Reading a minibinder's interface with holo-[acyl-carrier-protein] synthase

Our target is holo-[acyl-carrier-protein] synthase from Gammaproteobacteria, the enzyme that attaches a phosphopantetheine arm to acyl carrier protein. The site we are looking at is built mostly from beta strands and offers a mixture of hydrophobic, polar and charged side chains.

Here is the target sequence: MIGLGTDIIKTSRIEAALSRHGDRFVHRILSAGERVRYRPGDVHFLAKSFAAKEAVAKALGTGFREGIGWRHIIIERDTLGAPVVRLEGAAAKRLIKIGGKRVLLSIADEYDCALAHAAVV

And here is the starting design, a helical minibinder of 66 residues: SRLRRRFVRHFMRLIEQIGGVELVVAYYAAHPELRPPAANLHAVIRELERRGQRSSDETRRKLAAL

Predicted starting complex, target first:
């Protein structure tokens, strides 16, 4: 294990960001491929994505610094629905730099928040 | 609290695959800016210990210092 990251976000914070910024917030957080699964107004989808990407960025050791952006961290689902992390750009370069092979991710939500835990192995 | 229990449960799922309390303590000692809230971190570490994840005397002292 090379890195750990955790994040919790309240859905009310996601609701506020959507109310204030609309689609600009969604496009900031989600890549085009991820938006295929997003239904407009799905606060829980956004909260899970937000928490997951925060956790992954922390597990890389940087957060969203050193050129690492939200859309460099892609949350996909395998055929069984389990989360799979794909890294691009500066995030992929950071993984290699710290000697990591892959990112493990766990995501959960509650009625008022989303939680995520990530590990670089 | 329910939120803290969920935090611990999901964190434990990842930790069971990769290491134990000594790795968690060592990582957050080296990266204090990345620490979750202390109550949440301590809850994770206590759960690792309850599940039989062993710790050295040094690890216990470092845990107390977080």
């Amino acid at each position: 294990m090379i890195g750990l990251g955790t994040d919790i976000i309240k859905t009310s914070r996601i609701e506020a960001a959507l109310s204030r910024h609309g689609d600009r917030f969604v496009h900031r957080i989600l890549s085009a491929g991820e938006r295929v699964r997003y239904r407009p107004g799905d606060v829980h989808f956004l909260a899970k994505s937000f928490a997951a990407k925060e956790a992954v960025a922390k597990a890389l050791g940087t957060g969203f610094r050193e050129g690492i952006g939200w859309r460099h961290i892609i949350i996909e689902r395998d055929t069984l629905g389990a989360p799979v992390v794909r890294l691009e750009g500066a995030a992929a370069k950071r993984l290699i730099k710290i000697g990591g092979k892959r990112v493990l991710l766990s995501i959960a939500d509650e009625y008022d928040c989303a939680l995520a835990h990530a590990a670089v192995v | 609290s329910r939120l803290r229990r969920r935090f611990v449960r999901h964190f434990m799922r990842l930790i069971e695959q990769i290491g134990g309390v000594e790795l968690v303590v060592a990582y957050y000692a080296a990266h204090p800016e990345l620490r979750p809230p202390a109550a949440n971190l301590h809850a994770v570490i206590r759960e690792l210990e309850r599940r039989g994840q062993r710790s050295s005397d040094e690890t216990r002292r470092k845990l107390a210092a977080l």

All the structures and outcomes that follow come from a structure prediction model, and real binding may differ. We compare each variant with the best design so far, which we call the parent. The model cannot place the starting design on the target with confidence, so we cannot say what its residues touch.

We begin with Val24Trp in the binder's second helix and Leu34Ser in a loop. This variant is predicted to bind worse, and its placement is also uncertain. It adds a bulky ring at one position and removes a hydrophobic side chain at another, but we have no contacts to tell us which matters.

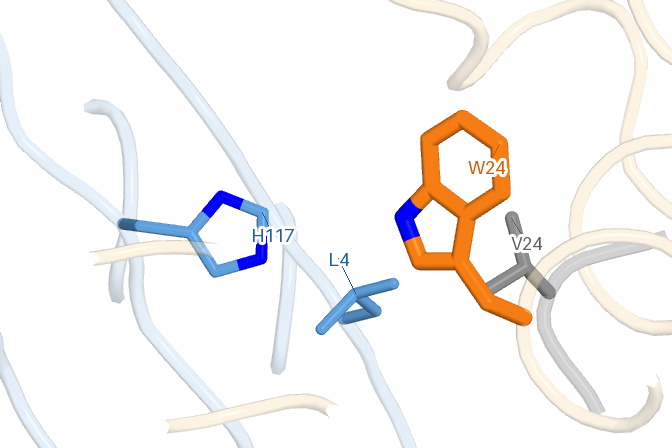
Val24Trp is shown with the old side chain in gray, the new one in orange, and target residues Leu4 and His117 in blue. The close-ups each come from a single predicted structure, whose polar contacts are dashed; the text counts only contacts that most of the models share.

Next come Phe11Leu and Ile18Leu, both in the first helix. Together they are predicted to weaken binding, again without a dependable pose. Both positions stay hydrophobic, so size or shape may matter at one or both.

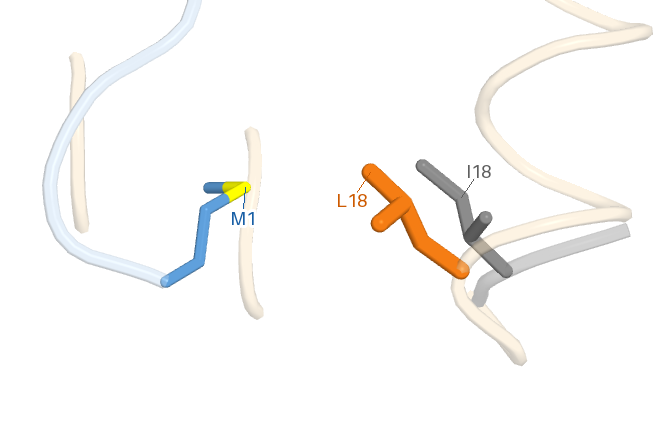
Ile18Leu appears near target Met1, with the old binder laid onto the new pose.

Now take Phe11Met alone, which trades a rigid ring for a flexible hydrophobic chain. It is predicted to make little difference. The model still cannot settle on a placement, and we keep the parent.

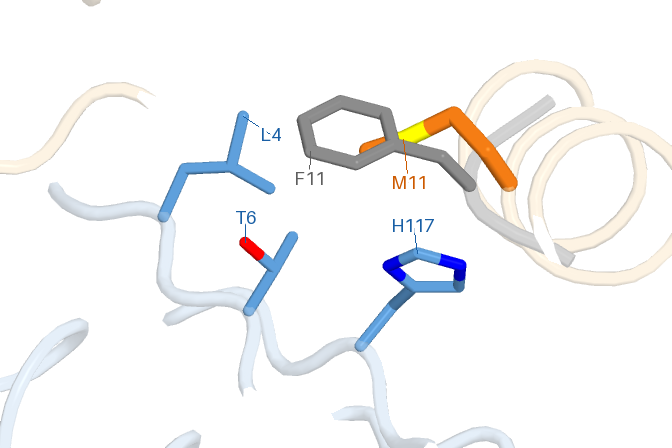
Phe11Met is drawn with target Leu4, Thr6 and His117.

The next variant pairs His10Gln in the first helix with Leu34Thr in the loop. Predicted binding is about the same, so the parent stays. We do get a pose, in which Gln10 hydrogen-bonds to target Ser106 and rests against target Ala108 and Leu115, while Thr34 grazes target Leu4 and Lys58. Notice that plausible contacts need not amount to a better design.

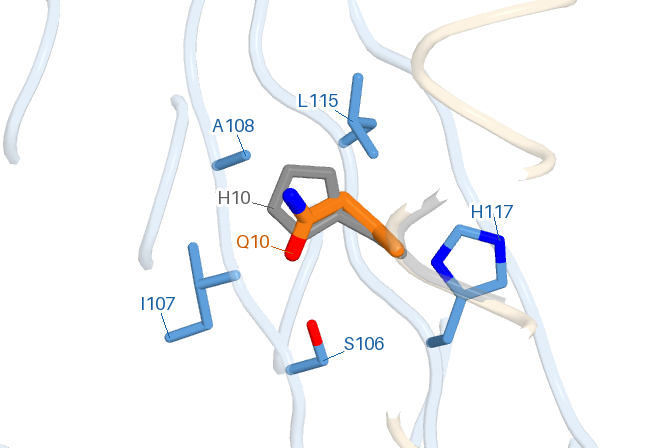
His10Gln sits among target Ser106, Ile107, Ala108, Leu115 and His117.

What about Leu14Gly, in the first helix, with Leu34Asp? This pair is expected to reduce affinity, and no reliable pose emerges. Glycine tends to destabilize helices, and both changes remove hydrophobic surface, so either could be responsible.

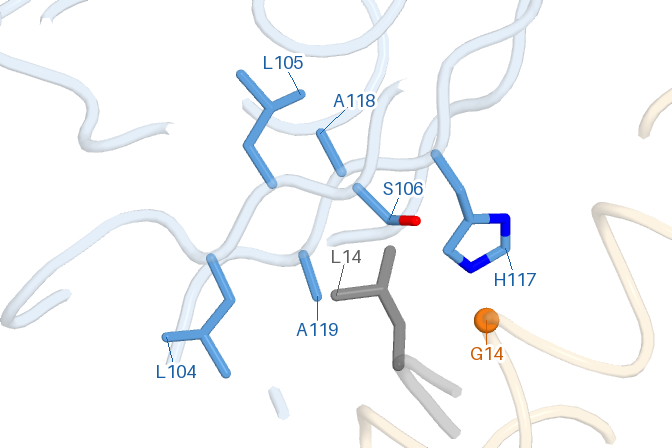
Leu14Gly is shown with target Leu104 to Ser106 and His117 to Ala119.

Arg13Glu and Ile18Val reverse a charge and shorten a side chain in the first helix. The pair is predicted to be harmless, with no gain to carry forward. Here the binder can be placed, with Glu13 just reaching target Ser106 and Val18 lying against target Met1 and Val121.

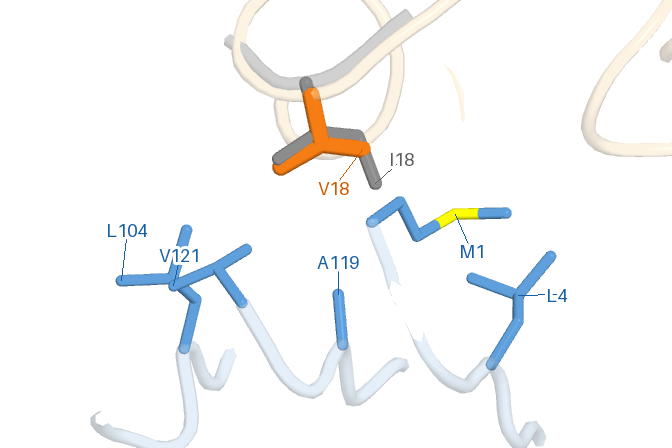
Ile18Val appears with target Met1, Leu4, Leu104, Ala119 and Val121.

Leu3Val and Arg13Thr put beta-branched residues into that same helix. By the model, this variant is about as likely to bind as the parent, which we retain. Its position on the target is unresolved, so we learn little about either residue.

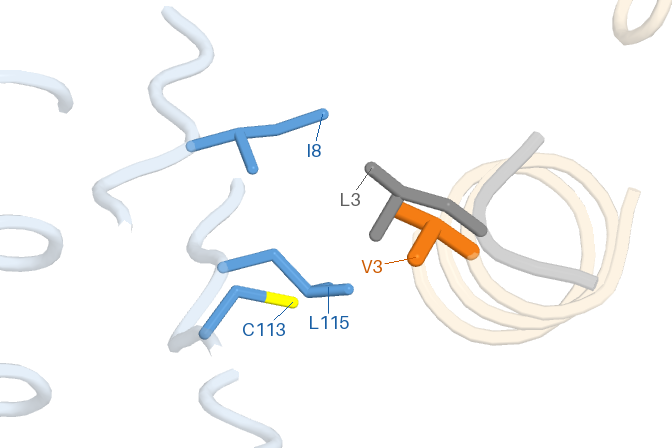
Leu3Val is drawn beside target Ile8, Cys113 and Leu115.

Now consider Gln17Ala, late in the first helix, with Leu66Phe at the very end of the chain. This variant is predicted to bind far better, and it becomes the parent. The binder has a well-defined pose, with Ala17 lightly touching target Met1, Leu104 and Val121, while Phe66 makes no consistent contact. Alanine favors a helix, and it may fit beside that hydrophobic patch more easily than a long, polar glutamine. That makes Gln17Ala the likelier cause, although the two changes are never separated.

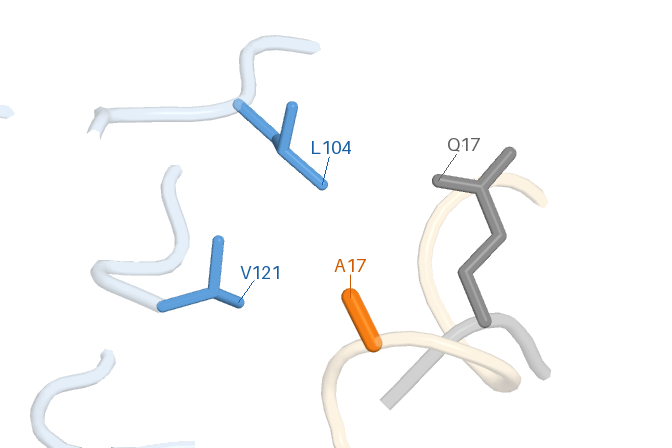
Gln17Ala is shown next to target Leu104 and Val121.

On this parent we come to Arg13Asn, replacing an arginine that only brushes target Ser106. The change is predicted to be harmful. Asn13 actually forms a hydrogen bond to that serine, so the contacts do not explain the result. Asparagine's poor fit in helices may play a part, though the earlier changes at this position, made in pairs on a different parent, cannot test that idea.

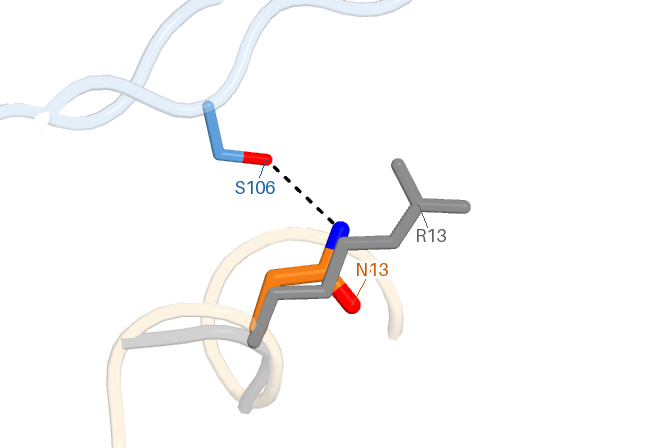
Arg13Asn appears beside target Ser106.

Next are Phe11Ser and Ile18Phe. In the parent, Phe11 packs against target Leu4 and His117 and makes a backbone hydrogen bond to that histidine, while Ile18 rests on target Met1 and Leu4. The variant is predicted to bind far worse, and the model can no longer place it reliably. Serine may leave a hydrophobic gap, the new ring may crowd its neighbors, or both.

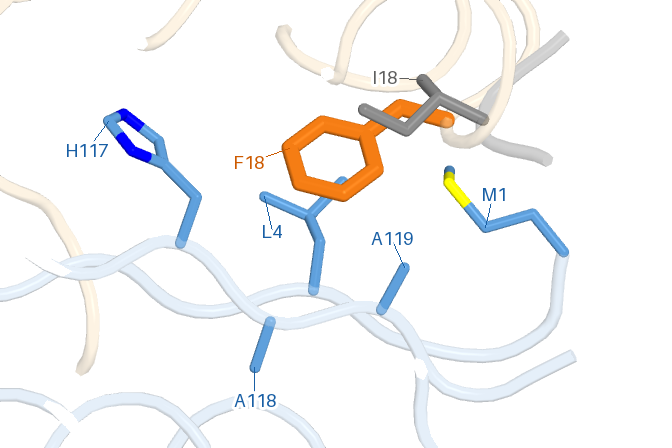
Ile18Phe is drawn with target Met1, Leu4 and His117 to Ala119.

Phe11Gly and Ile18Thr alter the same residues, both of which touch target Leu4. This pair is expected to reduce affinity sharply, and the pose again becomes uncertain. Both changes take away hydrophobic surface, and glycine may also loosen the helix.

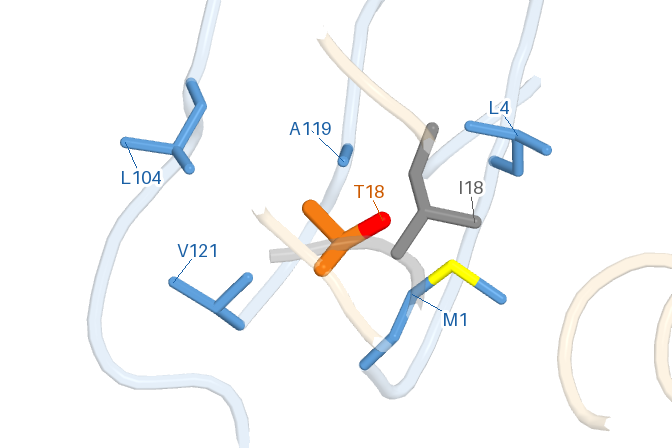
Ile18Thr is shown among target Met1, Leu4, Leu104, Ala119 and Val121.

Let's move to Tyr27Asn in the second helix and Asn40His in the third. Tyr27 lies across target Met1, Gly3 and Leu4 and hydrogen-bonds to the backbone of that leucine, whereas Asn40 scarcely reaches target Ile8. By the model, the variant is much less likely to bind, and it has no trustworthy placement. Losing the tyrosine is the more plausible cause, since a broad ring can cover a strand where glycine leaves it exposed, but Asn40His may contribute.

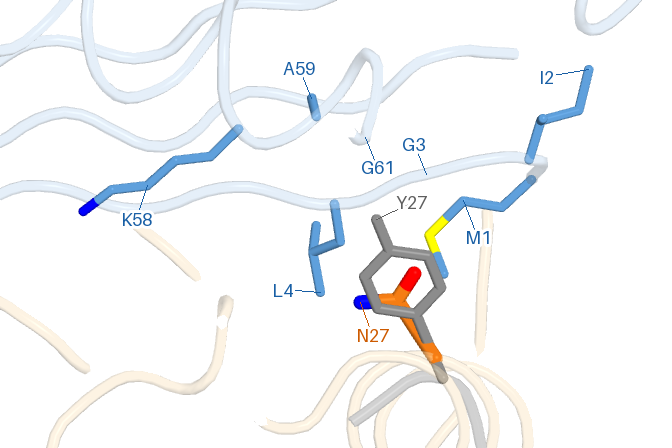
Tyr27Asn appears with target residues including Met1, Gly3, Leu4 and Lys58.

We now revisit Phe11Met on the current parent, where the ring touches target Leu4 and His117. The change is predicted to strengthen binding, and we carry it forward. Met11 still packs against target His117, though it gives up the leucine contact and the backbone hydrogen bond. Elsewhere, binder Arg2 gains packing with target Glu110, and binder Leu3 with target Ile8. Binder Phe7 shifts from target Ile8 to Leu115, while binder His10 and Leu14 lose their packing with target Leu115 and Leu104, respectively.

Perhaps the flexible methionine lets the whole helix settle more comfortably. Remember that this change is neutral in the starting design, so its benefit seems to depend on the rest of the binder.

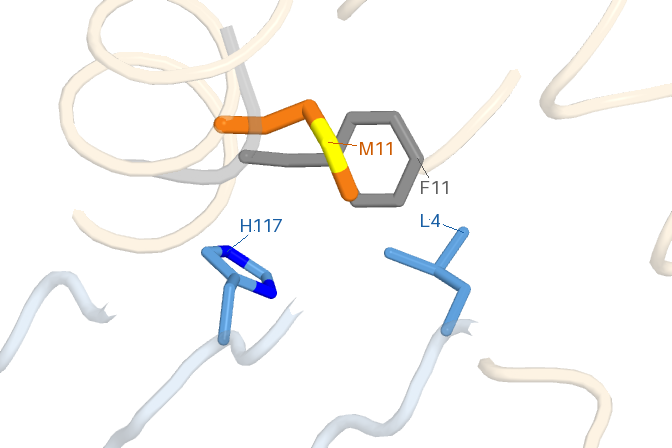
Phe11Met is drawn beside target Leu4 and His117.

Then we have Arg6His with Met11Thr, both in the first helix. Arg6 packs against target Glu110 and forms a salt bridge with it, and Met11 leans on target His117. The pair is predicted to weaken binding greatly. Each new residue packs against and hydrogen-bonds to its predecessor's partner, and binder His10 gains packing with target Ser106. But the salt bridge is gone, binder Phe7 loses its backbone hydrogen bond to target His117, and binder Leu14 no longer packs against target Leu105 and Ser106. The new hydrogen bonds apparently cannot make up for the charge pairing and hydrophobic fit.

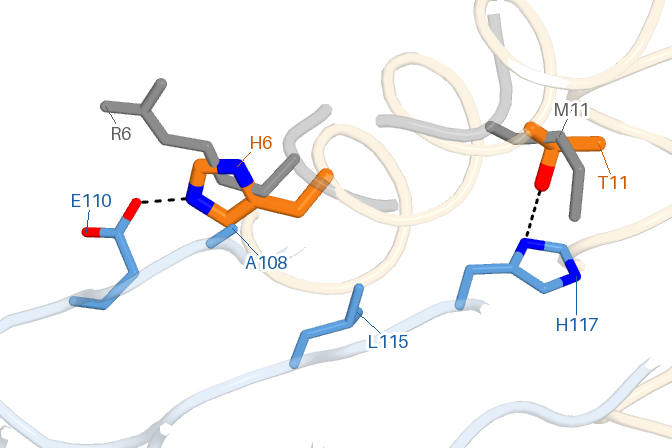
Arg6His and Met11Thr are shown with target Ala108, Glu110, Leu115 and His117.

Another variant combines His10Ser with Met11Phe. His10 hydrogen-bonds to target Ser106 and the backbone of target Ile107, and packs against target Ile107 and Ala108, while Met11 touches target His117. Predicted binding is essentially unchanged, and the parent stays. Ser10 keeps the hydrogen bonding to target Ser106, and Phe11 recovers its earlier contacts. Binder Arg6 adds packing with target Ala108 and Leu115 and a hydrogen bond to the backbone of target Asp109. Against that, binder Leu3, Phe7 and Ile18 lose packing with target Ile8, Leu115 and Ala119, respectively. The gains and losses may simply cancel.

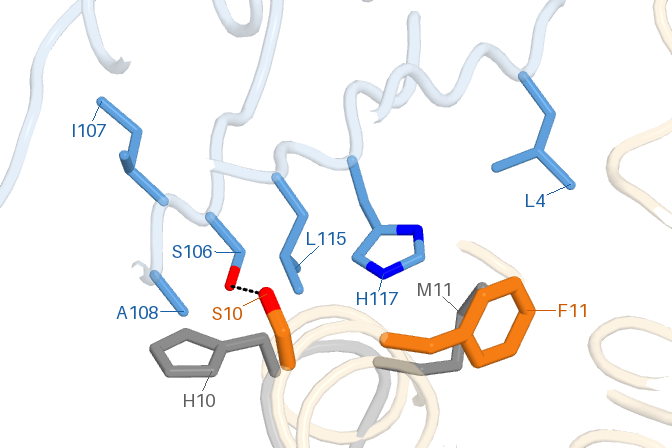
His10Ser and Met11Phe appear with target Leu4, Ser106 to Ala108, Leu115 and His117.

Ile45Val and Leu48Ala shorten two residues in the third helix, neither of which has a lasting contact with the target. Together they are expected to enhance affinity, and this variant becomes the parent. The new residues have no lasting target contact either, so the interface offers no explanation. Smaller side chains might adjust how the binder's own helices fit together, but that is conjecture.

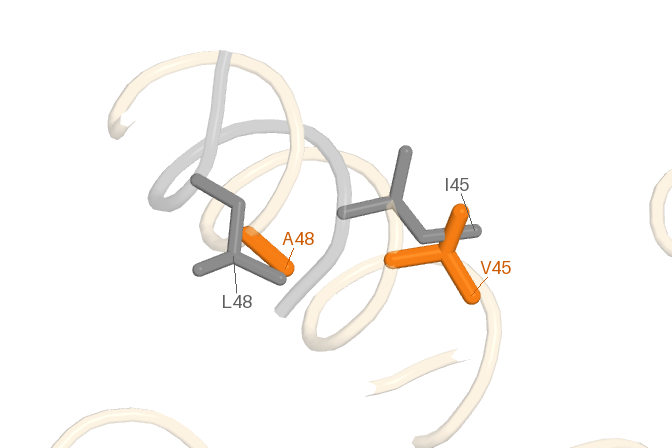
Ile45Val and Leu48Ala are shown with no target residue close enough to draw.

Now take Arg13Ser with Tyr28Asn. Arg13 skims target Ser106, and Tyr28, in the second helix, presses against target Leu4. This variant is predicted to bind far worse, and its pose is no longer dependable. Removing the ring may uncover the target's leucine, but replacing Arg13 is also unfavorable in the Arg13Asn variant, so we cannot blame the tyrosine change alone.

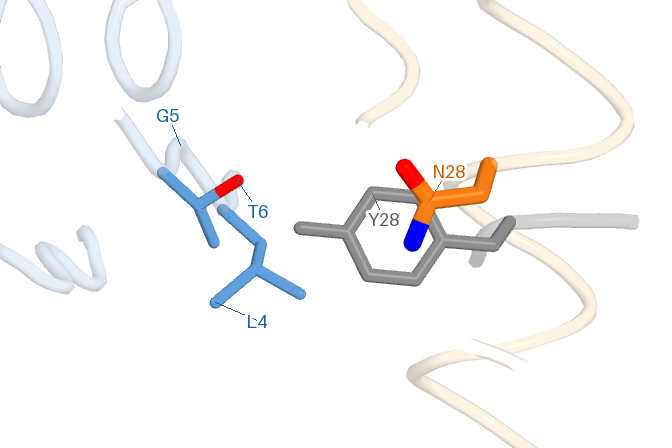
Tyr28Asn is drawn with target Leu4, Gly5 and Thr6.

The best design overall therefore carries Phe11Met, Gln17Ala, Ile45Val, Leu48Ala and Leu66Phe. It is predicted to bind far better than the start, with a confidently modelled interface.

Here is its sequence: SRLRRRFVRHMMRLIEAIGGVELVVAYYAAHPELRPPAANLHAVVREAERRGQRSSDETRRKLAAF

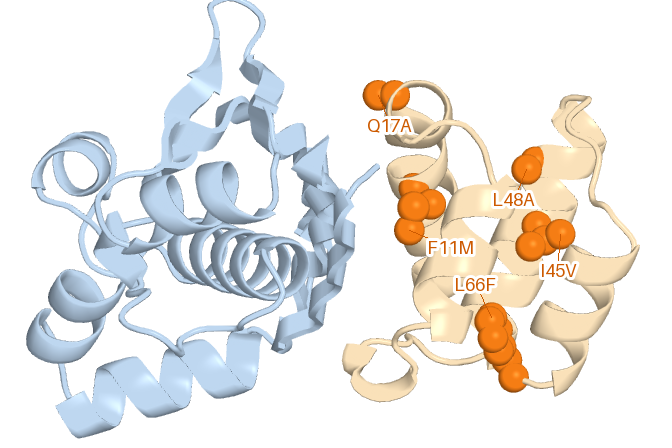
The whole final complex has the target in pale blue and the binder in pale orange, with orange spheres marking side chains that differ from the start.

So what does this target want from a binder? The predictions favor a helix laid along its strands, with chemistry that varies along the way. At one end, binder Arg2 and Arg6 meet target Glu110, with Arg6 supplying a salt bridge. Binder Leu3 covers target Ile8, and binder Phe7 lies against target Thr6, Leu115 and His117. Binder position 10 seems to suit a polar side chain that can hydrogen-bond to target Ser106, as histidine, glutamine and serine all do.

Further along, the favored binder residues are hydrophobic. Methionine at position 11 sits against target His117, with phenylalanine a workable alternative. Leucine at 14 covers target Ser106 and His117, isoleucine at 18 meets target Met1 and Ala119, and a small alanine occupies 17. From the second helix, binder Val24, Tyr27 and Tyr28 gather around target Leu4, while binder Leu34 rests on target Lys58.

The predictions argue against asparagine at binder position 13. With the caution that the evidence comes from paired changes, they also argue against small or polar residues at 11, glycine in the first helix, and giving up Arg6, Tyr27 or Tyr28. They favor preserving hydrophobic fit and charge pairing over simply adding hydrogen bonds.